The target was a bacterial type II toxin-antitoxin system RelE/ParE family toxin, with the sequence: MPRLVYLAAAQRDPLAILDYIIRESGSLAVGGAFVDRLQAHCEKLASLPGTMGRARPELLPDIRSSAYGSYVIFFRYRDEALEIVNVLEGHRDIESMFGQPPPD

The starting antibody Fv, numbered sequentially along each chain, was: VH: EVQLVESGGGLIQPGGSLRLSCAASGLTYSNPQSSWVRQAPGKGLEWVSVIISPSDIYYADSVKGRFTISRDNSKNTLYLQMNSLRAEDTAVYYCARRDFDGESWGQGTLVTVSS VL: DIQMTQSPSSLSASVGDRVTITCQASQDSIDILNWYQQKPGKAPKLLIYDADILQTGVPSRFSGSGSGTDFTFTISSLQPEDIATYYCQQEFNDQHTFGQGTRLEIK

Here is the predicted structure of the unmutated complex.
């Protein structure tokens, strides 16, 4: 099965999501459960045959996306891996966020 | 503990328009995944539309170009503008809201399209 | 359009039976597959998210499995309150399609 890899921004995104949900719900348990489900979904996405998600060449040439709740998972296939580039809340201006390439 | 209440259903002639509302109350979070699902009398569930974000709005093929989903977060209200209504649009329309800790559904509002 | 086909369309089973319902996609690109329960006169209720994640407050006798195009929903020991119609739903970016439903009755 392909490796699941989180790039630098995507390593930080679950922490920001957790912090937001704790502030909104008042509950570490609710935030932790959502982040755990999000990470489990990324693992399943990497385990599925074929190329998953929707191609987003308007953002970057090899970027794909898959929605999960109100968040959008941005990823790409590289070197026998599925690389998670970002996980962003969908109301953001996604095009301006991808105006700066993600760090390697 | 989110409660959803749909309104705006009723009897309308073919070609007419209706606007459905879905008001959320209770413990709510900003920018949930919100959707409309319909069920014709005696039939199964049919997905109508979803709004994930202002840039991620999708429609079933049967309603594209006629229906518009929108959301007013300041009022915690989801809308479905239905234009050019047809008899096959007759159904109970449910709204659904998915937050990070669950999914809530309204009770449904009946839309009847009949001459 | 992705089509979701449930089998069987209806079934009758006794209390205590193991019940299995299947859902098959018309193409091989399914991101999220969910299972819903709808009791007569009520709104649907999400039971299982993303193939196998049991929702809060849902009894452990309900389970889901599968990937790709073939998914299974199981009730390990049927209870009287499980009379309902069960739907699968796929979520793939621009389509959130329900199966046609499976009506479950207690004999």
């Amino acid at each position: 099965m392909p490796r699941l890899v989180y790039l630098a921004a995507a390593q930080r995104d679950p922490l920001a999501i957790l912090d937001y949900i704790i502030r909104e719900s008042g509950s570490l348990a609710v935030g932790g459960a959502f982040v755990d489900r999000l990470q489990a979904h990324c693992e399943k996405l990497a385990s599925l045959p074929g190329t998953m998600g929707r191609a987003r060449p308007e953002l970057l040439p090899d970027i794909r996306s898959s929605a999960y709740g109100s968040y959008v998972i941005f990823f790409r296939y590289r070197d026998e891996a599925l690389e998670i580039v970002n996980v962003l809340e969908g109301h953001r201006d996604i095009e301006s966020m991808f105006g700066q390439p993600p760090p390697d | 503990e989110v409660q959803l209440v749909e309104s705006g259903g009723g009897l309308i002639q073919p070609g007419g328009s209706l606007r459905l509302s879905c008001a959320a109350s209770g413990l709510t979070y900003s920018n949930p995944q919100s959707s409309w699902v319909r069920q014709a009398p005696g039939k199964g569930l049919e997905w109508v539309s979803v709004i994930i974000s202002p840039s991620d709005i999708y429609y079933a093929d049967s309603v594209k170009g006629r229906f518009t989903i929108s959301r007013d977060n300041s009022k915690n209200t989801l809308y479905l503008q239905m234009n050019s209504l047809r008899a096959e649009d007759t159904a109970v329309y449910y709204c659904a809201r998915r937050d990070f800790d669950g999914e809530s559904w309204g009770q449904g509002t009946l839309v009847t399209v009949s001459s | 359009d992705i089509q979701m086909t449930q089998s069987p369309s209806s079934l009758s089973a006794s209390v205590g039976d193991r019940v299995t319902i299947t859902c098959q996609a018309s193409q091989d690109s399914i991101d999220i597959l969910n299972w819903y329960q709808q009791k007569p006169g009520k709104a649907p209720k999400l039971l299982i998210y993303d193939a196998d994640i049991l929702q809060t407050g849902v009894p452990s006798r309900f389970s889901g499995s599968g990937s790709g195009t073939d998914f299974t929903f199981t009730i390990s020991s049927l209870q009287p309150e499980d009379i309902a119609t069960y739907y699968c739903q796929q979520e793939f970016n621009d389509q959130h399609t329900f199966g046609q439903g499976t009506r479950l009755e207690i004999k």

All structures and changes in binding described here were computed predictions, not measurements.

The first mutant changed Y to V at heavy position 29 and D to S at light position 50. The tyrosine had rested against toxin E24 and S25, and the aspartate had hydrogen-bonded to toxin H41 and, through its backbone, K44. Predicted binding was far weaker than that of the starting design. The complex could not be modelled reliably, so no contacts were available to explain the loss.

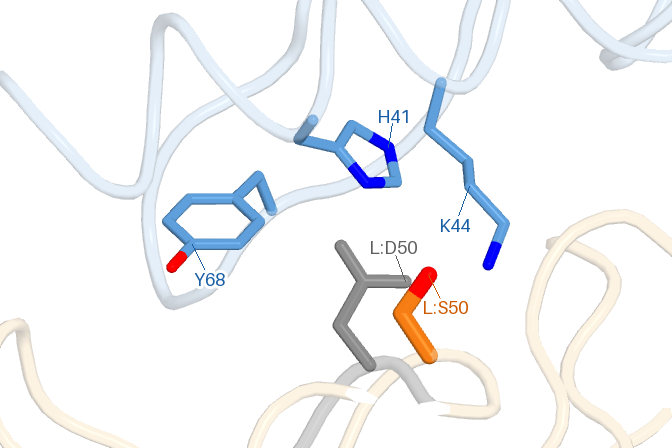
D to S at light position 50 beside toxin H41, K44 and Y68, with the old side chain gray, the new one orange and the toxin residues blue. Dashes in these pictures mark polar contacts in a single prediction; the text counts only contacts that most of the models share.

The second mutant changed S to Y at heavy position 30 and P to L at heavy position 54. The serine had hydrogen-bonded to toxin Y20, and the proline had lain against toxin H91. The pair was computed to be unfavorable. Both replacements kept their partners, but packing replaced the bond to Y20, and heavy N31 no longer rested on H91. Added bulk may have disturbed a close fit.

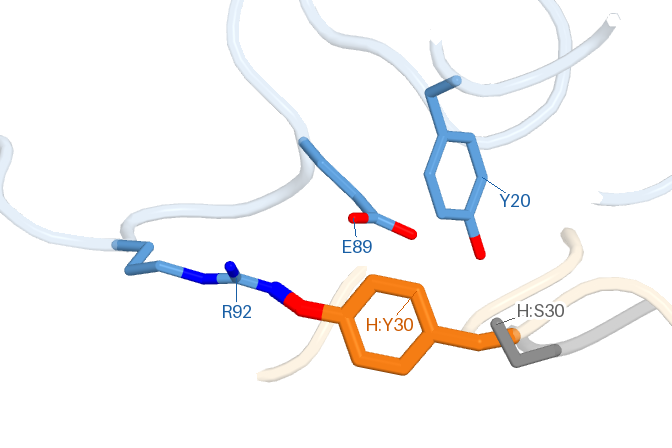
S to Y at heavy position 30, with toxin Y20, E89 and R92.

Y to V at heavy position 29, next to toxin E24 and S25, was then paired with F to E at heavy position 100, whose ring had touched toxin I21, V30 and F34. These changes were predicted to diminish binding. The valine found no lasting contact, the glutamate only grazed toxin Y20, and hydrogen bonds were lost elsewhere. A carboxylate was probably a poor substitute for a ring on this hydrophobic patch.

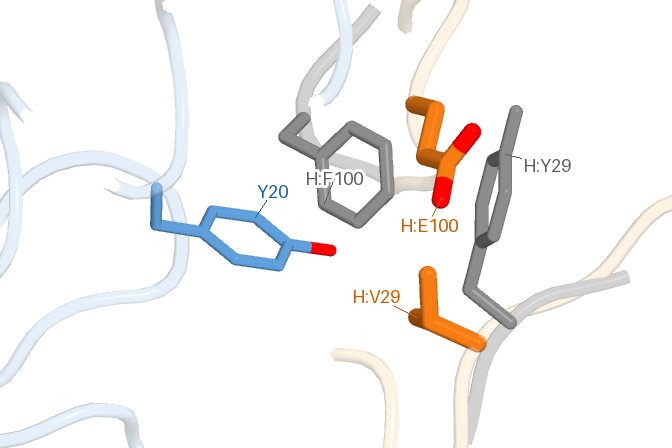
F to E at heavy position 100 and Y to V at heavy position 29 near toxin Y20, with the old binder overlaid on the new pose.

The fourth mutant combined Y to F at heavy position 29, N to Q at light position 93 and D to I at light position 94. The tyrosine had contacted toxin E24 and S25 and the asparagine toxin R54, while the aspartate had no consistent partner. Predicted binding was weaker than for the starting design. No dependable structure emerged, leaving the cause unresolved.

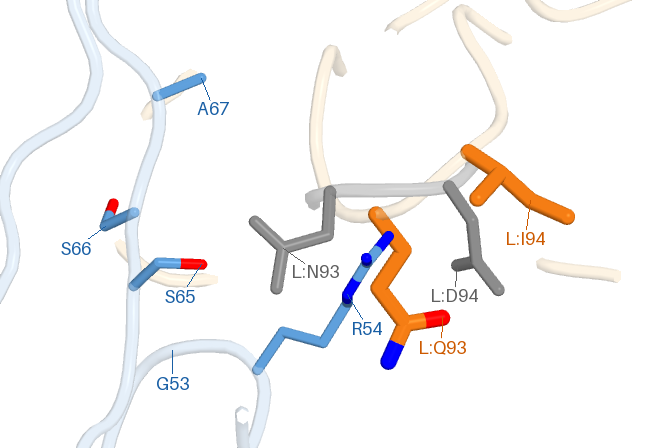
N to Q at light position 93 and D to I at light position 94, with toxin G53, R54 and S65 to A67.

The fifth mutant changed I to L at light position 32 and D to E at light position 50. The isoleucine had packed against toxin H41 and Y68, and the aspartate had bonded to H41 and K44. This was predicted to boost binding, and the mutant became the best design so far. The leucine kept the same partners, whereas the glutamate formed a salt bridge with toxin R37 and a hydrogen bond with Y68. Light D28 gained contact with toxin L48, and light I30 with toxin H41 and L45, although some other contacts lapsed. The longer acid plausibly reached a charge that aspartate could not, but neither change was tested alone.

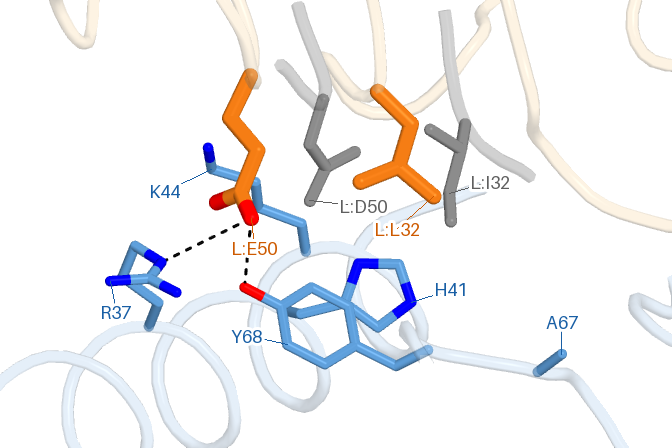
D to E at light position 50 and I to L at light position 32, with toxin R37, H41, K44 and Y68.

On this background, Y to D at heavy position 29 accompanied I to R at heavy position 52. Here the tyrosine had touched toxin Y20 and bonded to S70 and E89, while the isoleucine had lain against toxin A67 and S70. The combination was computed to be unfavorable. The aspartate scarcely reached Y20, the arginine retained only A67, and heavy D56 lost its salt bridge to toxin R54, although light D94 gained one. Losing the ring and adding positive charge near a basic toxin loop could both have contributed.

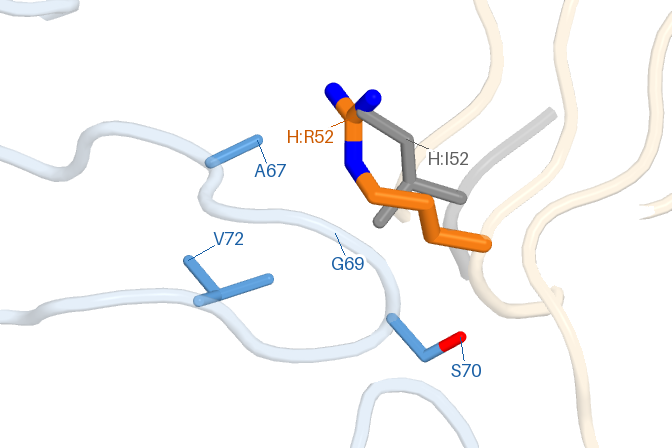
I to R at heavy position 52, with toxin A67, G69, S70 and V72.

The seventh mutant changed P to S at heavy position 32 and Y to Q at heavy position 58. The proline had just brushed toxin S70, and the tyrosine had packed against and hydrogen-bonded to toxin R54. Predicted binding was stronger, and both changes were carried forward. Neither new residue made appreciable contact, but heavy S30 gained a backbone hydrogen bond to toxin Y20, and heavy N31 traded packing against toxin H91 for contact with Y20 and a bond to Y71. Removing the rigid proline may have let the first heavy-chain loop settle differently.

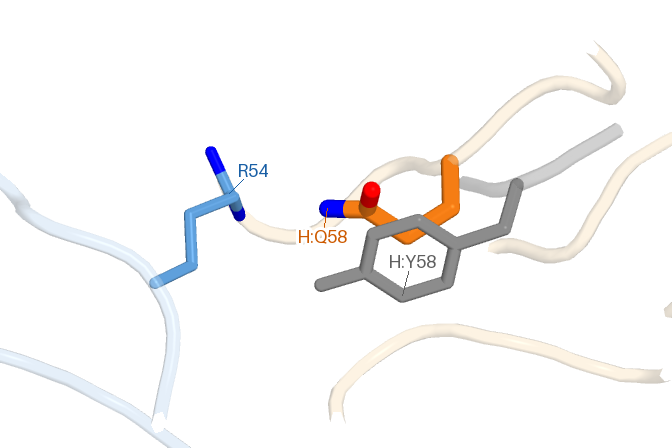
Y to Q at heavy position 58, with toxin R54.

Next came Q to Y at heavy position 58 and F to W at heavy position 100. The glutamine had lacked a stable partner, whereas the phenylalanine had spanned toxin Y20, I21, E24, S25, V30 and F34. Predicted binding was weaker than for the best design so far. The tyrosine returned to toxin R54, and the tryptophan bonded to toxin Y71 but left S25 and V30. Heavy S30 also lost its backbone bond to Y20, suggesting that the larger ring shifted the surrounding fit.

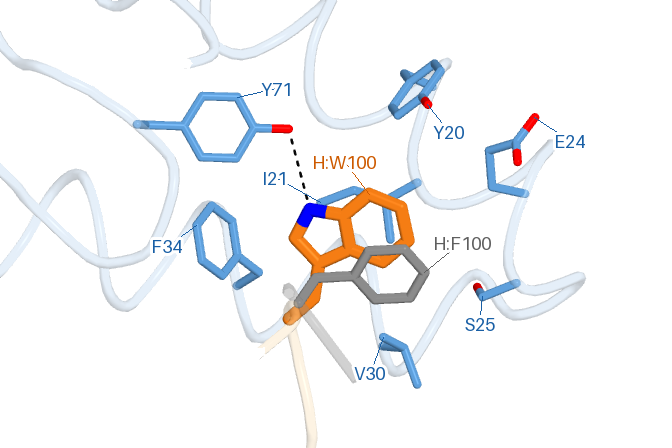
F to W at heavy position 100, with toxin Y20, I21, E24, S25, V30, F34 and Y71.

The ninth mutant changed Y to E at heavy position 29 and N to G at light position 93. The tyrosine had rested on toxin E24, and the asparagine had bonded to the backbone of toxin G53. The changes were predicted to diminish binding. The glutamate sat near the similarly charged E24, the glycine held no contact, and heavy S30 lost its bonds to toxin Y20. Repulsion and lost hydrogen bonding were both plausible causes.

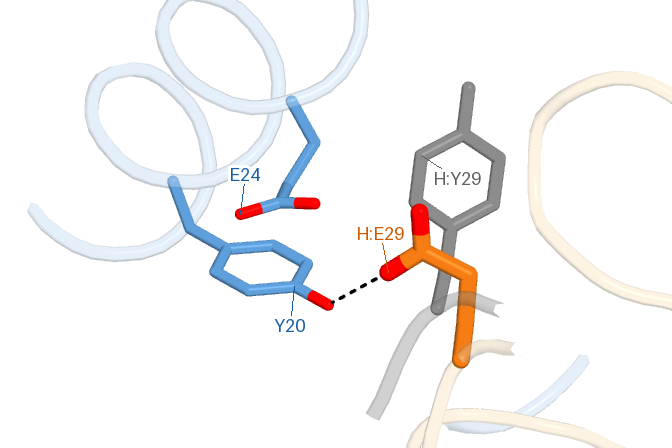
Y to E at heavy position 29, with toxin Y20 and E24.

In the tenth mutant, S to D at heavy position 55 was joined by I to Q at light position 30. The serine backbone had bonded to toxin R56, and the isoleucine had packed against toxin H41, K44, L45 and L48. The pair was computed to be unfavorable. Those contacts survived, and the glutamine even added a bond to the K44 backbone. However, the aspartate lay close to toxin D93 and against I94. Charge repulsion there, or a polar amide against the leucines, may have outweighed the added bond.

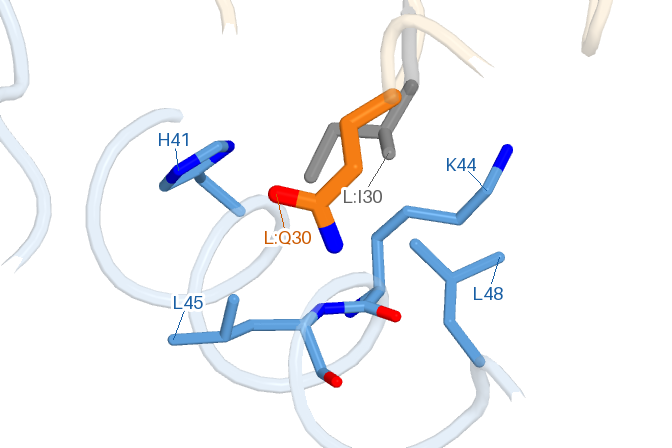
I to Q at light position 30, with toxin H41, K44, L45 and L48.

Another mutant combined I to M at heavy position 57, F to S at heavy position 100 and D to F at light position 28. The original residues had, respectively, grazed toxin R54, covered the patch around toxin I21 and V30, and touched toxin L48. Predicted binding was far weaker. Loss of the heavy F100 ring was a likely contributor, but the model gave no trustworthy arrangement in which to check this.

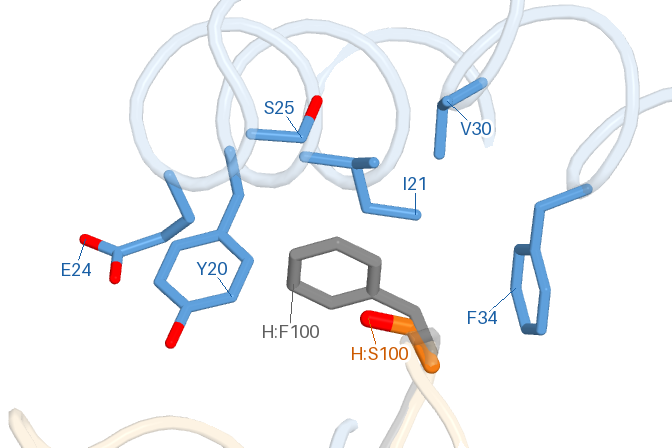
F to S at heavy position 100, with toxin Y20, I21, E24, S25, V30 and F34.

The twelfth mutant changed S to R at heavy position 30, which had hydrogen-bonded to toxin Y20, and F to G at heavy position 100, which had covered the hydrophobic patch. It was predicted to diminish binding. The arginine engaged toxin H91 instead of Y20, and the glycine made no persistent contact. The new interaction apparently could not compensate for those surrendered.

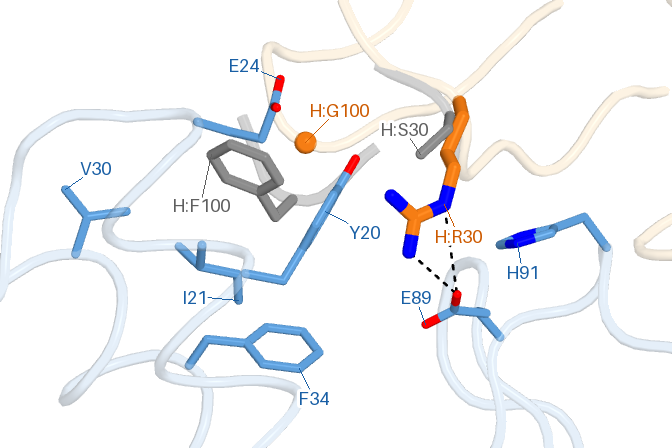
F to G at heavy position 100 and S to R at heavy position 30, with toxin Y20, I21, V30, F34 and H91.

The thirteenth mutant changed Q to R at heavy position 33, D to L at heavy position 101 and D to E at light position 94. The glutamine had bonded to the backbone of toxin G69, heavy D101 had no regular partner, and light D94 had formed a salt bridge with toxin R54. The set was computed to be favorable and gave the new best design so far. The arginine kept the bond while packing along toxin G69 and S70, the glutamate preserved the salt bridge, and the leucine remained unengaged. Heavy S55 also gained a bond to toxin R56, and light I53 regained contact with toxin R37. The added packing may have helped, although no single change could be credited.

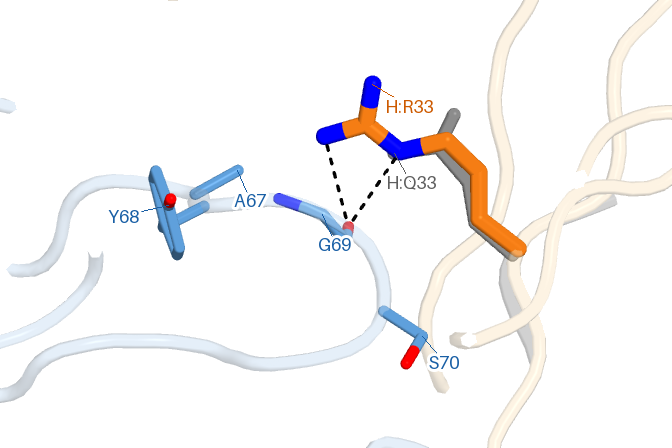
Q to R at heavy position 33, with toxin A67 to S70.

That design then received S to T at heavy position 55 and Q to Y at heavy position 58. The serine had bonded to toxin R54 and R56, and the glutamine had only skimmed toxin A67. Predicted binding was essentially unchanged, and neither change was retained. The threonine still bonded to both arginines and the tyrosine engaged R54, but heavy I52 and light D28 lost packing, so gains and losses may have cancelled.

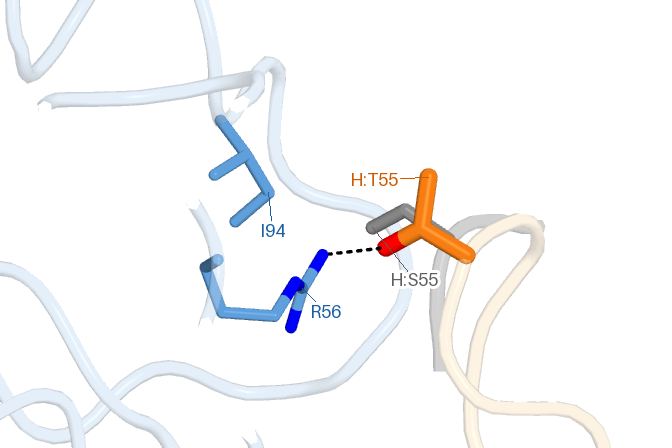
S to T at heavy position 55, with toxin R56 and I94.

The fifteenth mutant changed S to W at heavy position 53, which had touched toxin G90, and N to Q at light position 93, which had bonded to the toxin G53 backbone. Predicted binding was weaker. The tryptophan spread over toxin L88, E89, G90 and I94, and the glutamine kept the bond and reached toxin M52. However, toxin R56 lost a hydrogen bond from heavy S55 and its salt bridge with heavy D56, perhaps because the bulky ring displaced their loop.

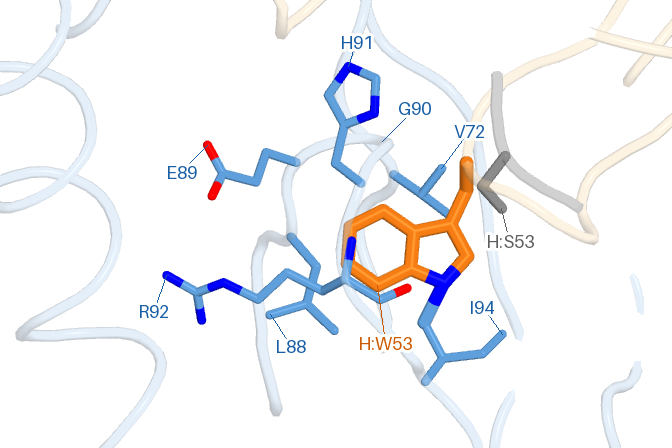
S to W at heavy position 53, with toxin V72, L88 to R92 and I94.

The best design overall was the thirteenth mutant, with far stronger predicted binding than the starting design. It had acquired heavy S32, R33, Q58 and L101 and light L32, E50 and E94, giving the sequence: VH: EVQLVESGGGLIQPGGSLRLSCAASGLTYSNSRSSWVRQAPGKGLEWVSVIISPSDIQYADSVKGRFTISRDNSKNTLYLQMNSLRAEDTAVYYCARRDFLGESWGQGTLVTVSS VL: DIQMTQSPSSLSASVGDRVTITCQASQDSIDLLNWYQQKPGKAPKLLIYEADILQTGVPSRFSGSGSGTDFTFTISSLQPEDIATYYCQQEFNEQHTFGQGTRLEIK

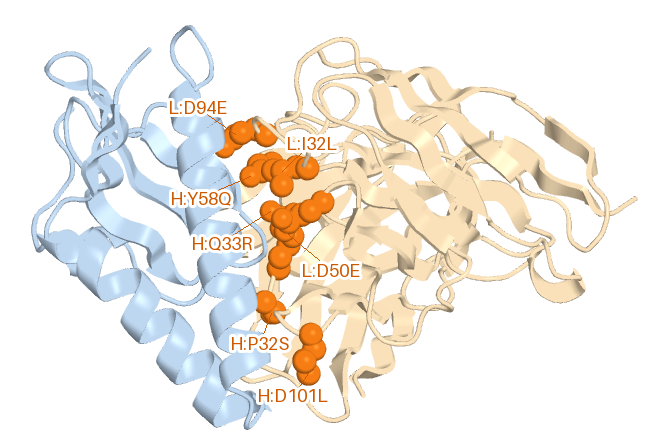
The whole final complex, with the toxin pale blue, the antibody pale orange and the changed side chains as orange spheres.

Taken together, the predictions favored covering two hydrophobic regions of the toxin: the patch around I21 and V30 with phenylalanine at heavy position 100, and the surface around L45 and L48 with nonpolar side chains such as light I30 and F92. They also favored acids facing toxin arginines, with light E50 at R37, light E94 at R54, and heavy D56 at R54 and R56. In the preferred first heavy-chain loop, Y29 rested on toxin E24, the small polar S30 and N31 bonded around toxin Y20 and Y71, and serine at position 32 preceded an arginine lying along toxin G69 and S70.

Because changes were always made in groups, these individual preferences remained inferences. The predictions disfavored mutants that replaced heavy F100, placed acids near toxin E24 or D93, made light position 30 polar, or put bulky side chains at heavy positions 30 and 53, even when those mutants formed new contacts.